Reshaping a helical minibinder for an Lrp/AsnC family regulator

The surface this binder covers combines a helix with exposed hydrophobic side chains, the edge of a strand, a stretch of loop rich in proline and valine, and a run of glycines that leaves the backbone open to contact. A few charged residues border it. It belongs to an Lrp/AsnC family transcriptional regulator from Actinomycetota, and the sequence used may be a single domain of that protein.

Target: MDAYVYLQIAPGTMNGVLAGLASSSQVRRAIPVIGAWDVMVHAEGPDLATIAIQVLSGIHHVPGVLRTMTAPVVPPDRIDAQGWGASRAPAMIGDACYVHIKAEAGAAGGIAERLGEISNVSGTAVLGGGYDLLACVPQPWEAASAVILEEIQPLPGVISTDTLISIAYEEPDEDRDQFSAWT

The starting binder has 72 residues, arranged as two helices joined by a loop: MSEEQKKIEKELKKLNKEYRKLQAKNQKILEKMDKKLKSGGEISDEDLKELKEVFEKVMETYMKIRELRKKQ

Here is the predicted structure of the unmutated complex.
Amino acid sequence: MDAYVYLQIAPGTMNGVLAGLASSSQVRRAIPVIGAWDVMVHAEGPDLATIAIQVLSGIHHVPGVLRTMTAPVVPPDRIDAQGWGASRAPAMIGDACYVHIKAEAGAAGGIAERLGEISNVSGTAVLGGGYDLLACVPQPWEAASAVILEEIQPLPGVISTDTLISIAYEEPDEDRDQFSAWT
Amino acid sequence: MSEEQKKIEKELKKLNKEYRKLQAKNQKILEKMDKKLKSGGEISDEDLKELKEVFEKVMETYMKIRELRKKQ
Repeated sequence: MDAYVYLQIAPGTMNGVLAGLASSSQVRRAIPVIGAWDVMVHAEGPDLATIAIQVLSGIHHVPGVLRTMTAPVVPPDRIDAQGWGASRAPAMIGDACYVHIKAEAGAAGGIAERLGEISNVSGTAVLGGGYDLLACVPQPWEAASAVILEEIQPLPGVISTDTLISIAYEEPDEDRDQFSAWT
Repeated sequence: MSEEQKKIEKELKKLNKEYRKLQAKNQKILEKMDKKLKSGGEISDEDLKELKEVFEKVMETYMKIRELRKKQ
């Protein structure tokens, strides 16, 4: 089971928060974002309760975490989504747009099917809280904005979108004696 | 005209209201757990049980809505 955890963090704490999350074996990926939240976390576990214990407890021991929101992914076997594919949960990558969708009640399944038809959408998840859907447009904002405005927002049942823009984040490669060009 | 379609629409409105209520309850449970952890407390077995039960109801209600919409 997948969930996405959204963090609001204290000013000046980004590196410490990301380092603290990287030490947690329960967090699959954490990445800084620009928008309504500061960090997106991709968590994985057998169920939501296990994710809540293993991930949220770890996150709250990290100094600088002010607020969290957890959006569990509705498992694909519960969605009957032949058009969505089994690998639809978006991976956390840099320089991509994570489009959070609020949908008309009951519309999320139809929206997810249509999202799967958009070639510029690399992954989709139906969420059981927070937002109704998450879609990844694996392009920087300049290119992704056209996809959002022209292909996502006009879909029947989409009420609004809220986009988090991921930032490329690389840690130093100790085996190469080189630093990341990021930050 | 169609009494079945009117009945389906009425049931969809009821299920959609319940779905949003369950989503909000699920988020409140998660927020409560977040607050307890921030204050140095621990997540209880009852917190976990409630979270499991509410999220299962979220998923079940979503599936009911989707199945019912196929009949429209």

All structures and binding outcomes here are computational predictions, and none comes from an experiment. Each candidate is compared with the baseline, the best design up to that point. Mutations always refer to the binder.

The first candidate, L37R, is predicted to weaken binding. Late in the first helix, the binder's L37 rests against target L56, S57 and H60. With arginine there, the model cannot place the binder reliably. A long, charged side chain is probably a poor substitute for leucine on this partly hydrophobic patch, and the starting design remains the baseline.

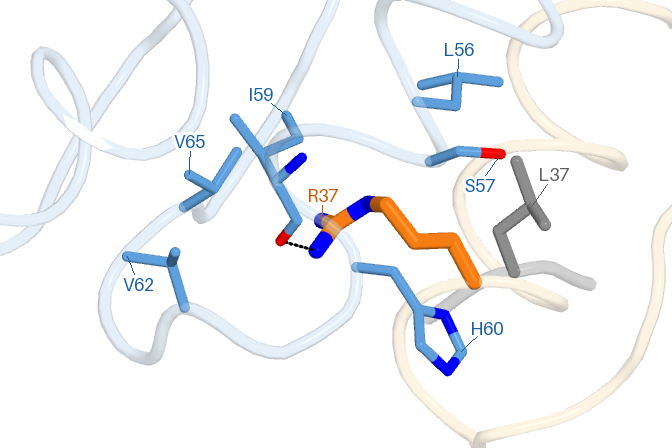
L37R beside target L56, S57 and H60, with the old side chain in gray, the new one in orange and target residues in blue. Throughout, dashed lines are the polar contacts of just the one model drawn; only those that persist from model to model count as bonds in the text.

Y19T+N26W is predicted to be neutral. Both positions, in the first helix, start with only glancing contacts. T19 gives up the tyrosine's touch on target L127, while W26 reaches target L48, P72 and G129 and hydrogen bonds to the T70 backbone. Meanwhile, the binder's Q27 loses its own bond to that backbone, and its D34 loses one to target T68. Gains and losses may cancel, and the pair is not kept.

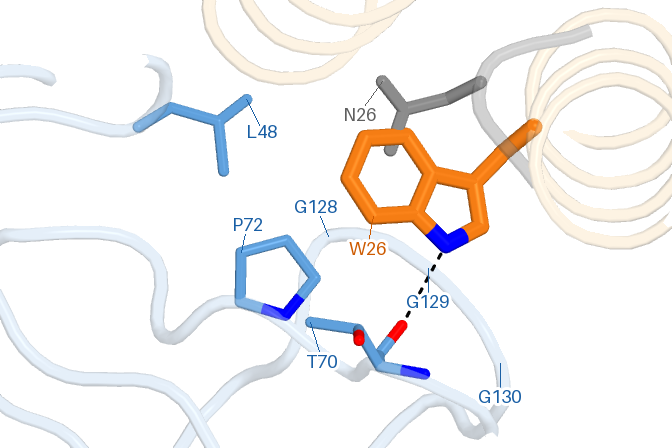
N26W among target L48, T70, P72 and G129.

With N16S, the modelled interaction is essentially unchanged. Serine touches target A105 just as asparagine does, which suggests that this spot on the first helix has no need of the amide. The baseline keeps N16.

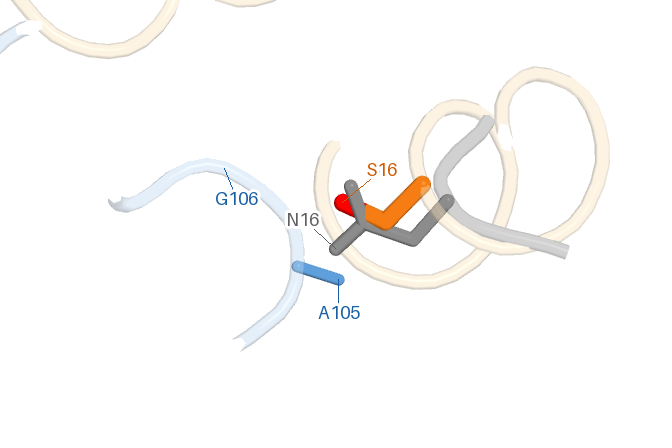
N16S next to target A105 and G106.

M63A also makes little difference to predicted binding and is set aside. In the second helix, methionine lies against target R78 and I79, whereas alanine only grazes I79. Those contacts apparently contribute little.

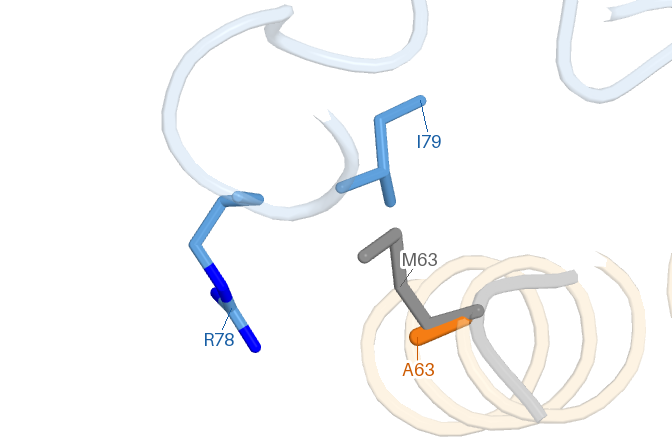
M63A facing target R78 and I79.

R66N is predicted to be neutral as well. The arginine, one turn further along, contacts target I79 and hydrogen bonds to its backbone. Asparagine trades this for contact with target W84, so the position seems able to accept either arrangement. R66 stays.

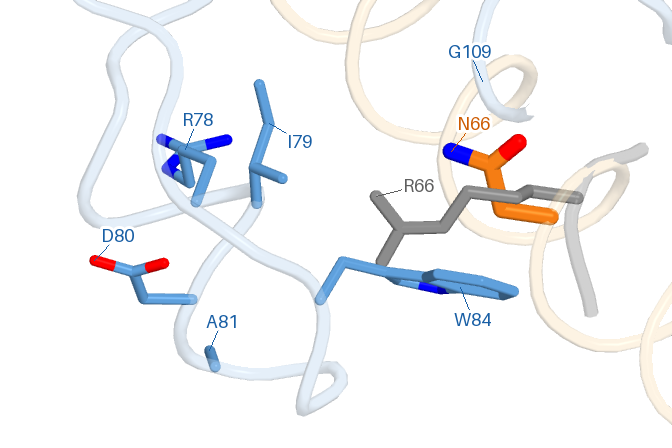
R66N near target I79 and W84.

The modelled interaction gets weaker with F55L. From the second helix, the phenylalanine meets a hydrophobic cluster made of target M1, L48 and P72, and the leucine variant has no dependable bound arrangement. Since leucine is also hydrophobic, the likely loss is the ring's size and flat shape. The mutation is dropped.

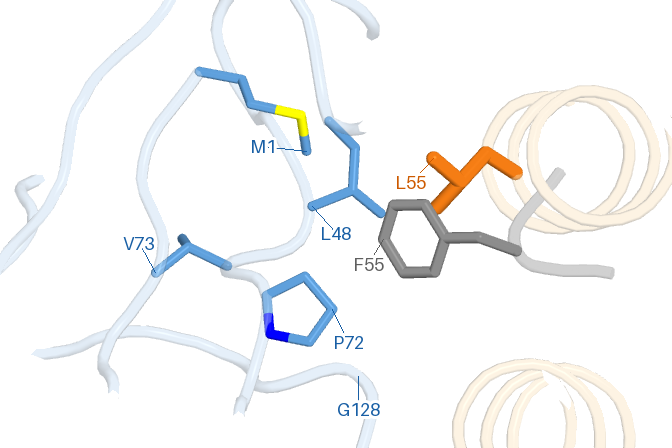
F55L at target M1, L48 and P72.

Q23T is predicted to strengthen binding greatly. Both glutamine and threonine sit against target G128, in the glycine run, so the differences appear elsewhere. The binder's Y19 gains a hydrogen bond to the backbone of target L127, and its Y62 gains contact with P75, although its M59 leaves target R78. One reading is that a compact side chain lets the first helix settle better against the exposed backbone. This candidate becomes the baseline.

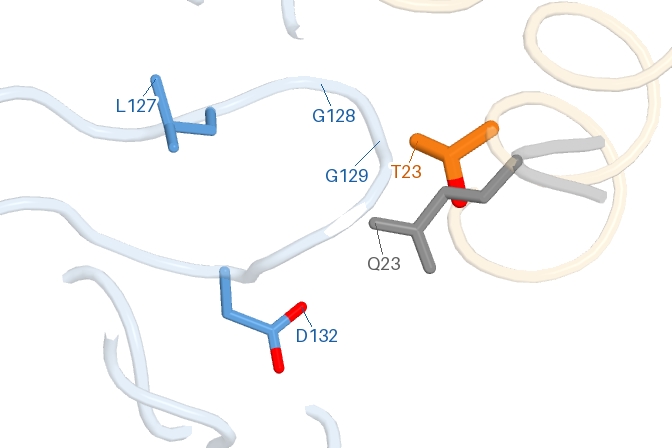
Q23T beside target L127, G128 and G129.

R69Y is predicted to be deleterious. In the new baseline, this arginine near the end of the second helix only brushes target G106 and G110, and tyrosine finds no lasting partner. Farther away, the binder's D34 shifts its packing from target H60 to L56, and its L48 loses target A49. The sparse local contacts do not explain the result. R69 is retained.

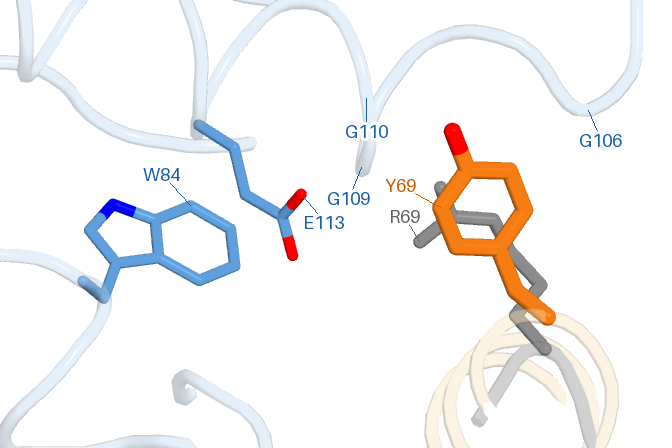
R69Y near target G106 and G110.

R20W+D34L makes the modelled interaction much weaker. The binder's R20 forms a salt bridge with target D132 and a hydrogen bond to the A103 backbone, while its D34 hydrogen bonds to target H60 and T68. The hydrophobic replacements cannot reproduce this chemistry, and no trustworthy complex emerges. These polar links probably help position the first helix, but the pair cannot show which matters more. Both mutations are discarded.

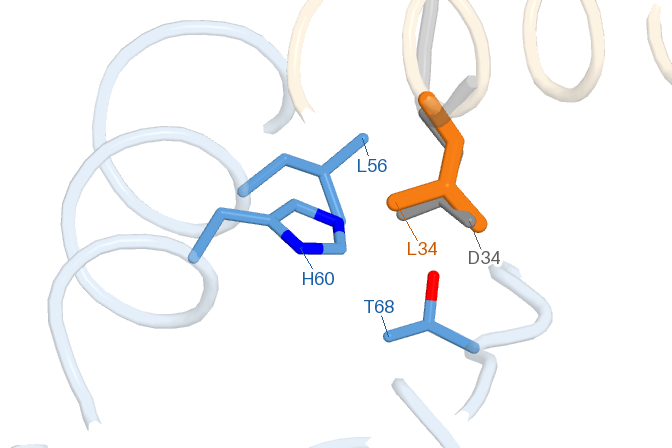
D34L, overlaid on the baseline pose, with target L56, H60 and T68.

L37T+Y62D is predicted to weaken binding sharply and is not carried forward. Of the leucine's target partners, T37 keeps S57 but loses L56 and H60. In the second helix, Y62 spans target V74, P75 and V126, whereas D62 reaches only V74. Both sites lose hydrophobic coverage, and aspartate brings a charge to a nonpolar surface. Either change could account for much of the effect.

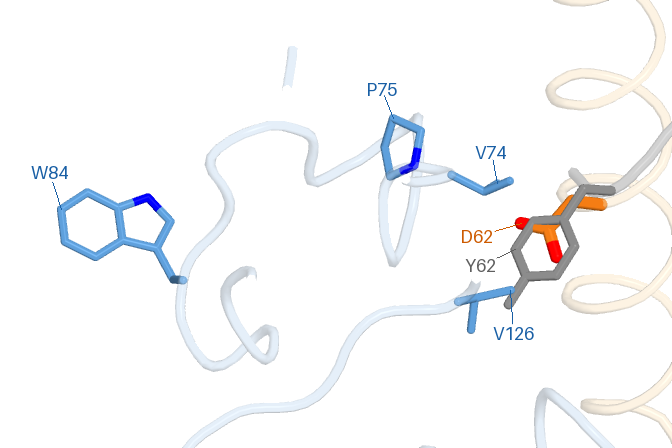
Y62D facing target V74, P75 and V126.

For Y19D+M33E, the predicted effect is strongly deleterious. D19 loses the tyrosine's hydrogen bond to the target L127 backbone, and E33 loses the methionine's light contact with target A52 and I53. Neither acid finds a stable partner, and the binder's Q27 lets go of target T70 and G129. Unpaired charges beside nonpolar residues may be the cost, though the two mutations cannot be separated. The baseline stands.

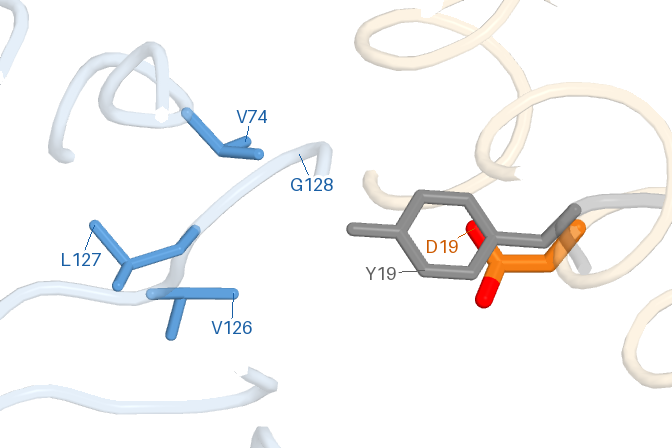
Y19D near target V126, L127 and G128.

L37Y is predicted to weaken binding. Tyrosine keeps the leucine's contacts with target L56, S57 and H60 and adds I53. However, the binder's I43, in the connecting loop, loses that same I53, and its L48 loses target A49. The ring may displace its neighbors. Taken with the arginine and threonine variants, this points to a site suited to a medium-sized aliphatic side chain, and leucine stays.

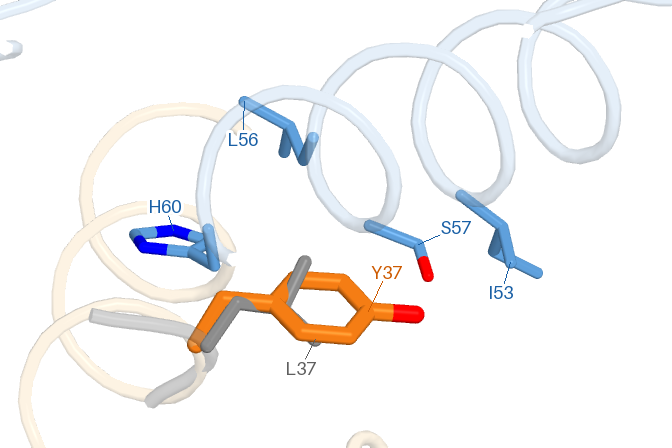
L37Y against target I53, L56, S57 and H60.

The modelled interaction also gets weaker with N16Q, which is left behind. Glutamine touches target A105 and G106 just as asparagine now does, but the binder's D34 loses packing with target H60 and its Y62 loses P75. Since serine was tolerated on the earlier baseline, extra length may be the problem, although the local contacts give no clear explanation.

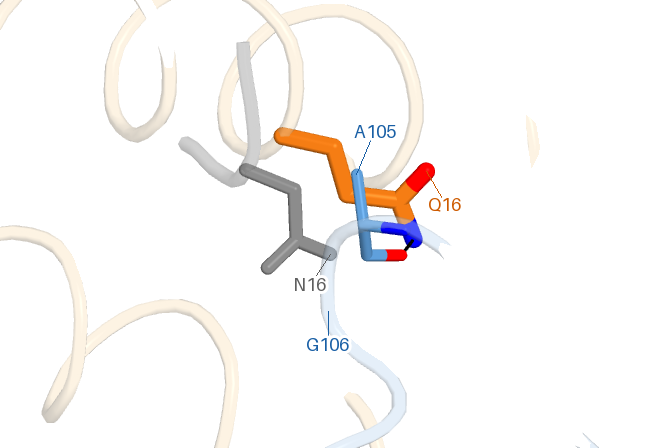
N16Q beside target A105 and G106.

T23E is predicted to be deleterious. Glutamate keeps the contact with target G128, reaches G129 and hydrogen bonds to its backbone, but it also puts a negative charge close to target D132. Repulsion may outweigh the new bond. Glutamate is also about as long as the original glutamine, and both fare worse than threonine, which is consistent with a preference for a short side chain. T23 remains.

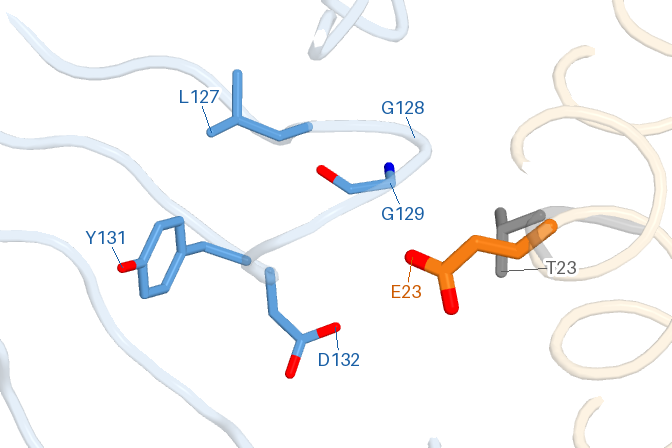
T23E near target G128, G129 and D132.

M59V+Y62F is predicted to be beneficial. In the baseline, M59 touches target P76, while V59 meets V74, P75 and R78. Removing the hydroxyl at position 62 shifts the ring from target V74, P75 and V126 to I79, A108 and V126. The binder's F55 also gains target P75, though its Y19 loses the bond to L127. The second helix seems to fit the hydrophobic loop better, but neither mutation can be credited alone. Both enter the baseline.

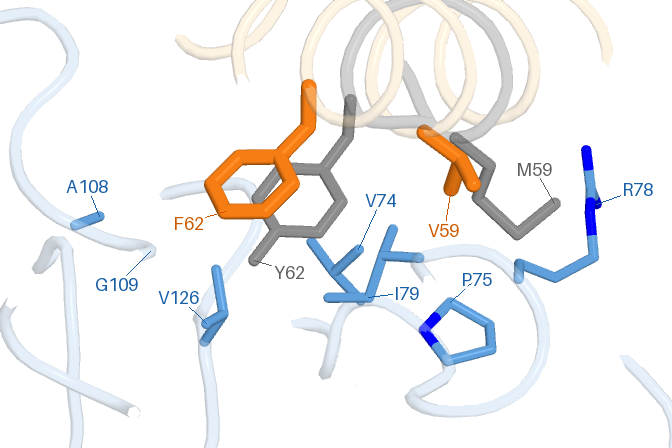
M59V+Y62F among target V74, P75, R78, I79, A108 and V126.

With K52N, the modelled interaction gets stronger. By now the lysine, early in the second helix, has no persistent contact with the target. Asparagine sits against target D47 and A49 and hydrogen bonds to the backbone of L48 and A49. These residues begin a target helix, where backbone NH groups are typically exposed, so a short amide is a plausible partner. The binder's M33 and L37 also gain contact with target A52 and I53, respectively. The mutation is kept.

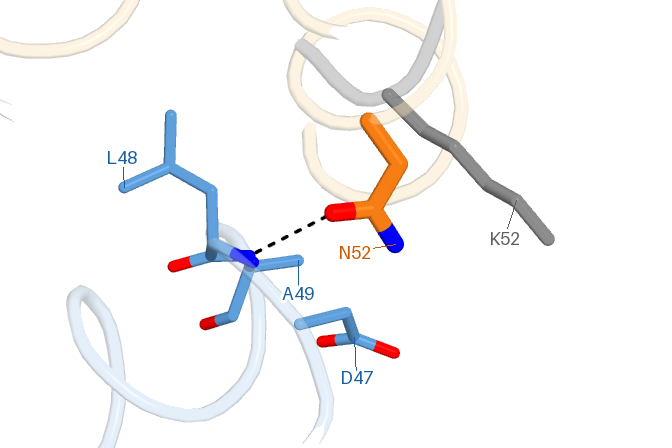
K52N at target D47, L48 and A49.

The best design overall is Q23T+K52N+M59V+Y62F. It is predicted to bind much more strongly than the starting design, and its interface is modelled with confidence.

Final sequence: MSEEQKKIEKELKKLNKEYRKLTAKNQKILEKMDKKLKSGGEISDEDLKELNEVFEKVVETFMKIRELRKKQ

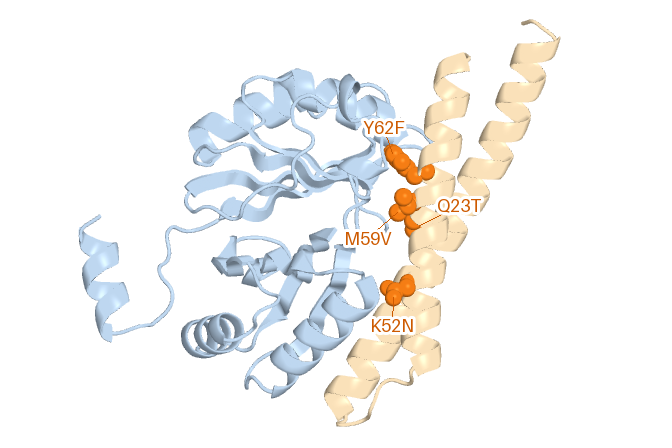
The whole final complex, with the target in pale blue, the binder in pale orange and the side chains that differ from the start as orange spheres.

For this target, the predictions favor hydrophobic side chains of well-matched shape. On the binder, that means leucine at 37 against target I53 and L56, and phenylalanine at 55 against target M1, L48, P72 and P75. Valine at 59 and phenylalanine at 62, supported as a pair, cover the target loop from V74 to W84, with the ring also reaching V126.

Where the target exposes backbone, the predictions favor short, uncharged polar residues: threonine at binder position 23 over target G128, and asparagine at 52 beside target L48 and A49. They also support keeping the binder's R20 and D34, tested only together, for their links to target D132 and to H60 and T68. Binder positions 63 and 66 look more forgiving, at least on the starting design.

The changes to avoid, by these predictions, are a charged or aromatic residue at binder position 37, leucine at 55, glutamine at 16, tyrosine at 69 and an acid at 23 near target D132. Acids at 19, 33 and 62 are suspect too, though each appears only in a double mutation. As L37Y and T23E show, a side chain can touch more of the target and still weaken predicted binding.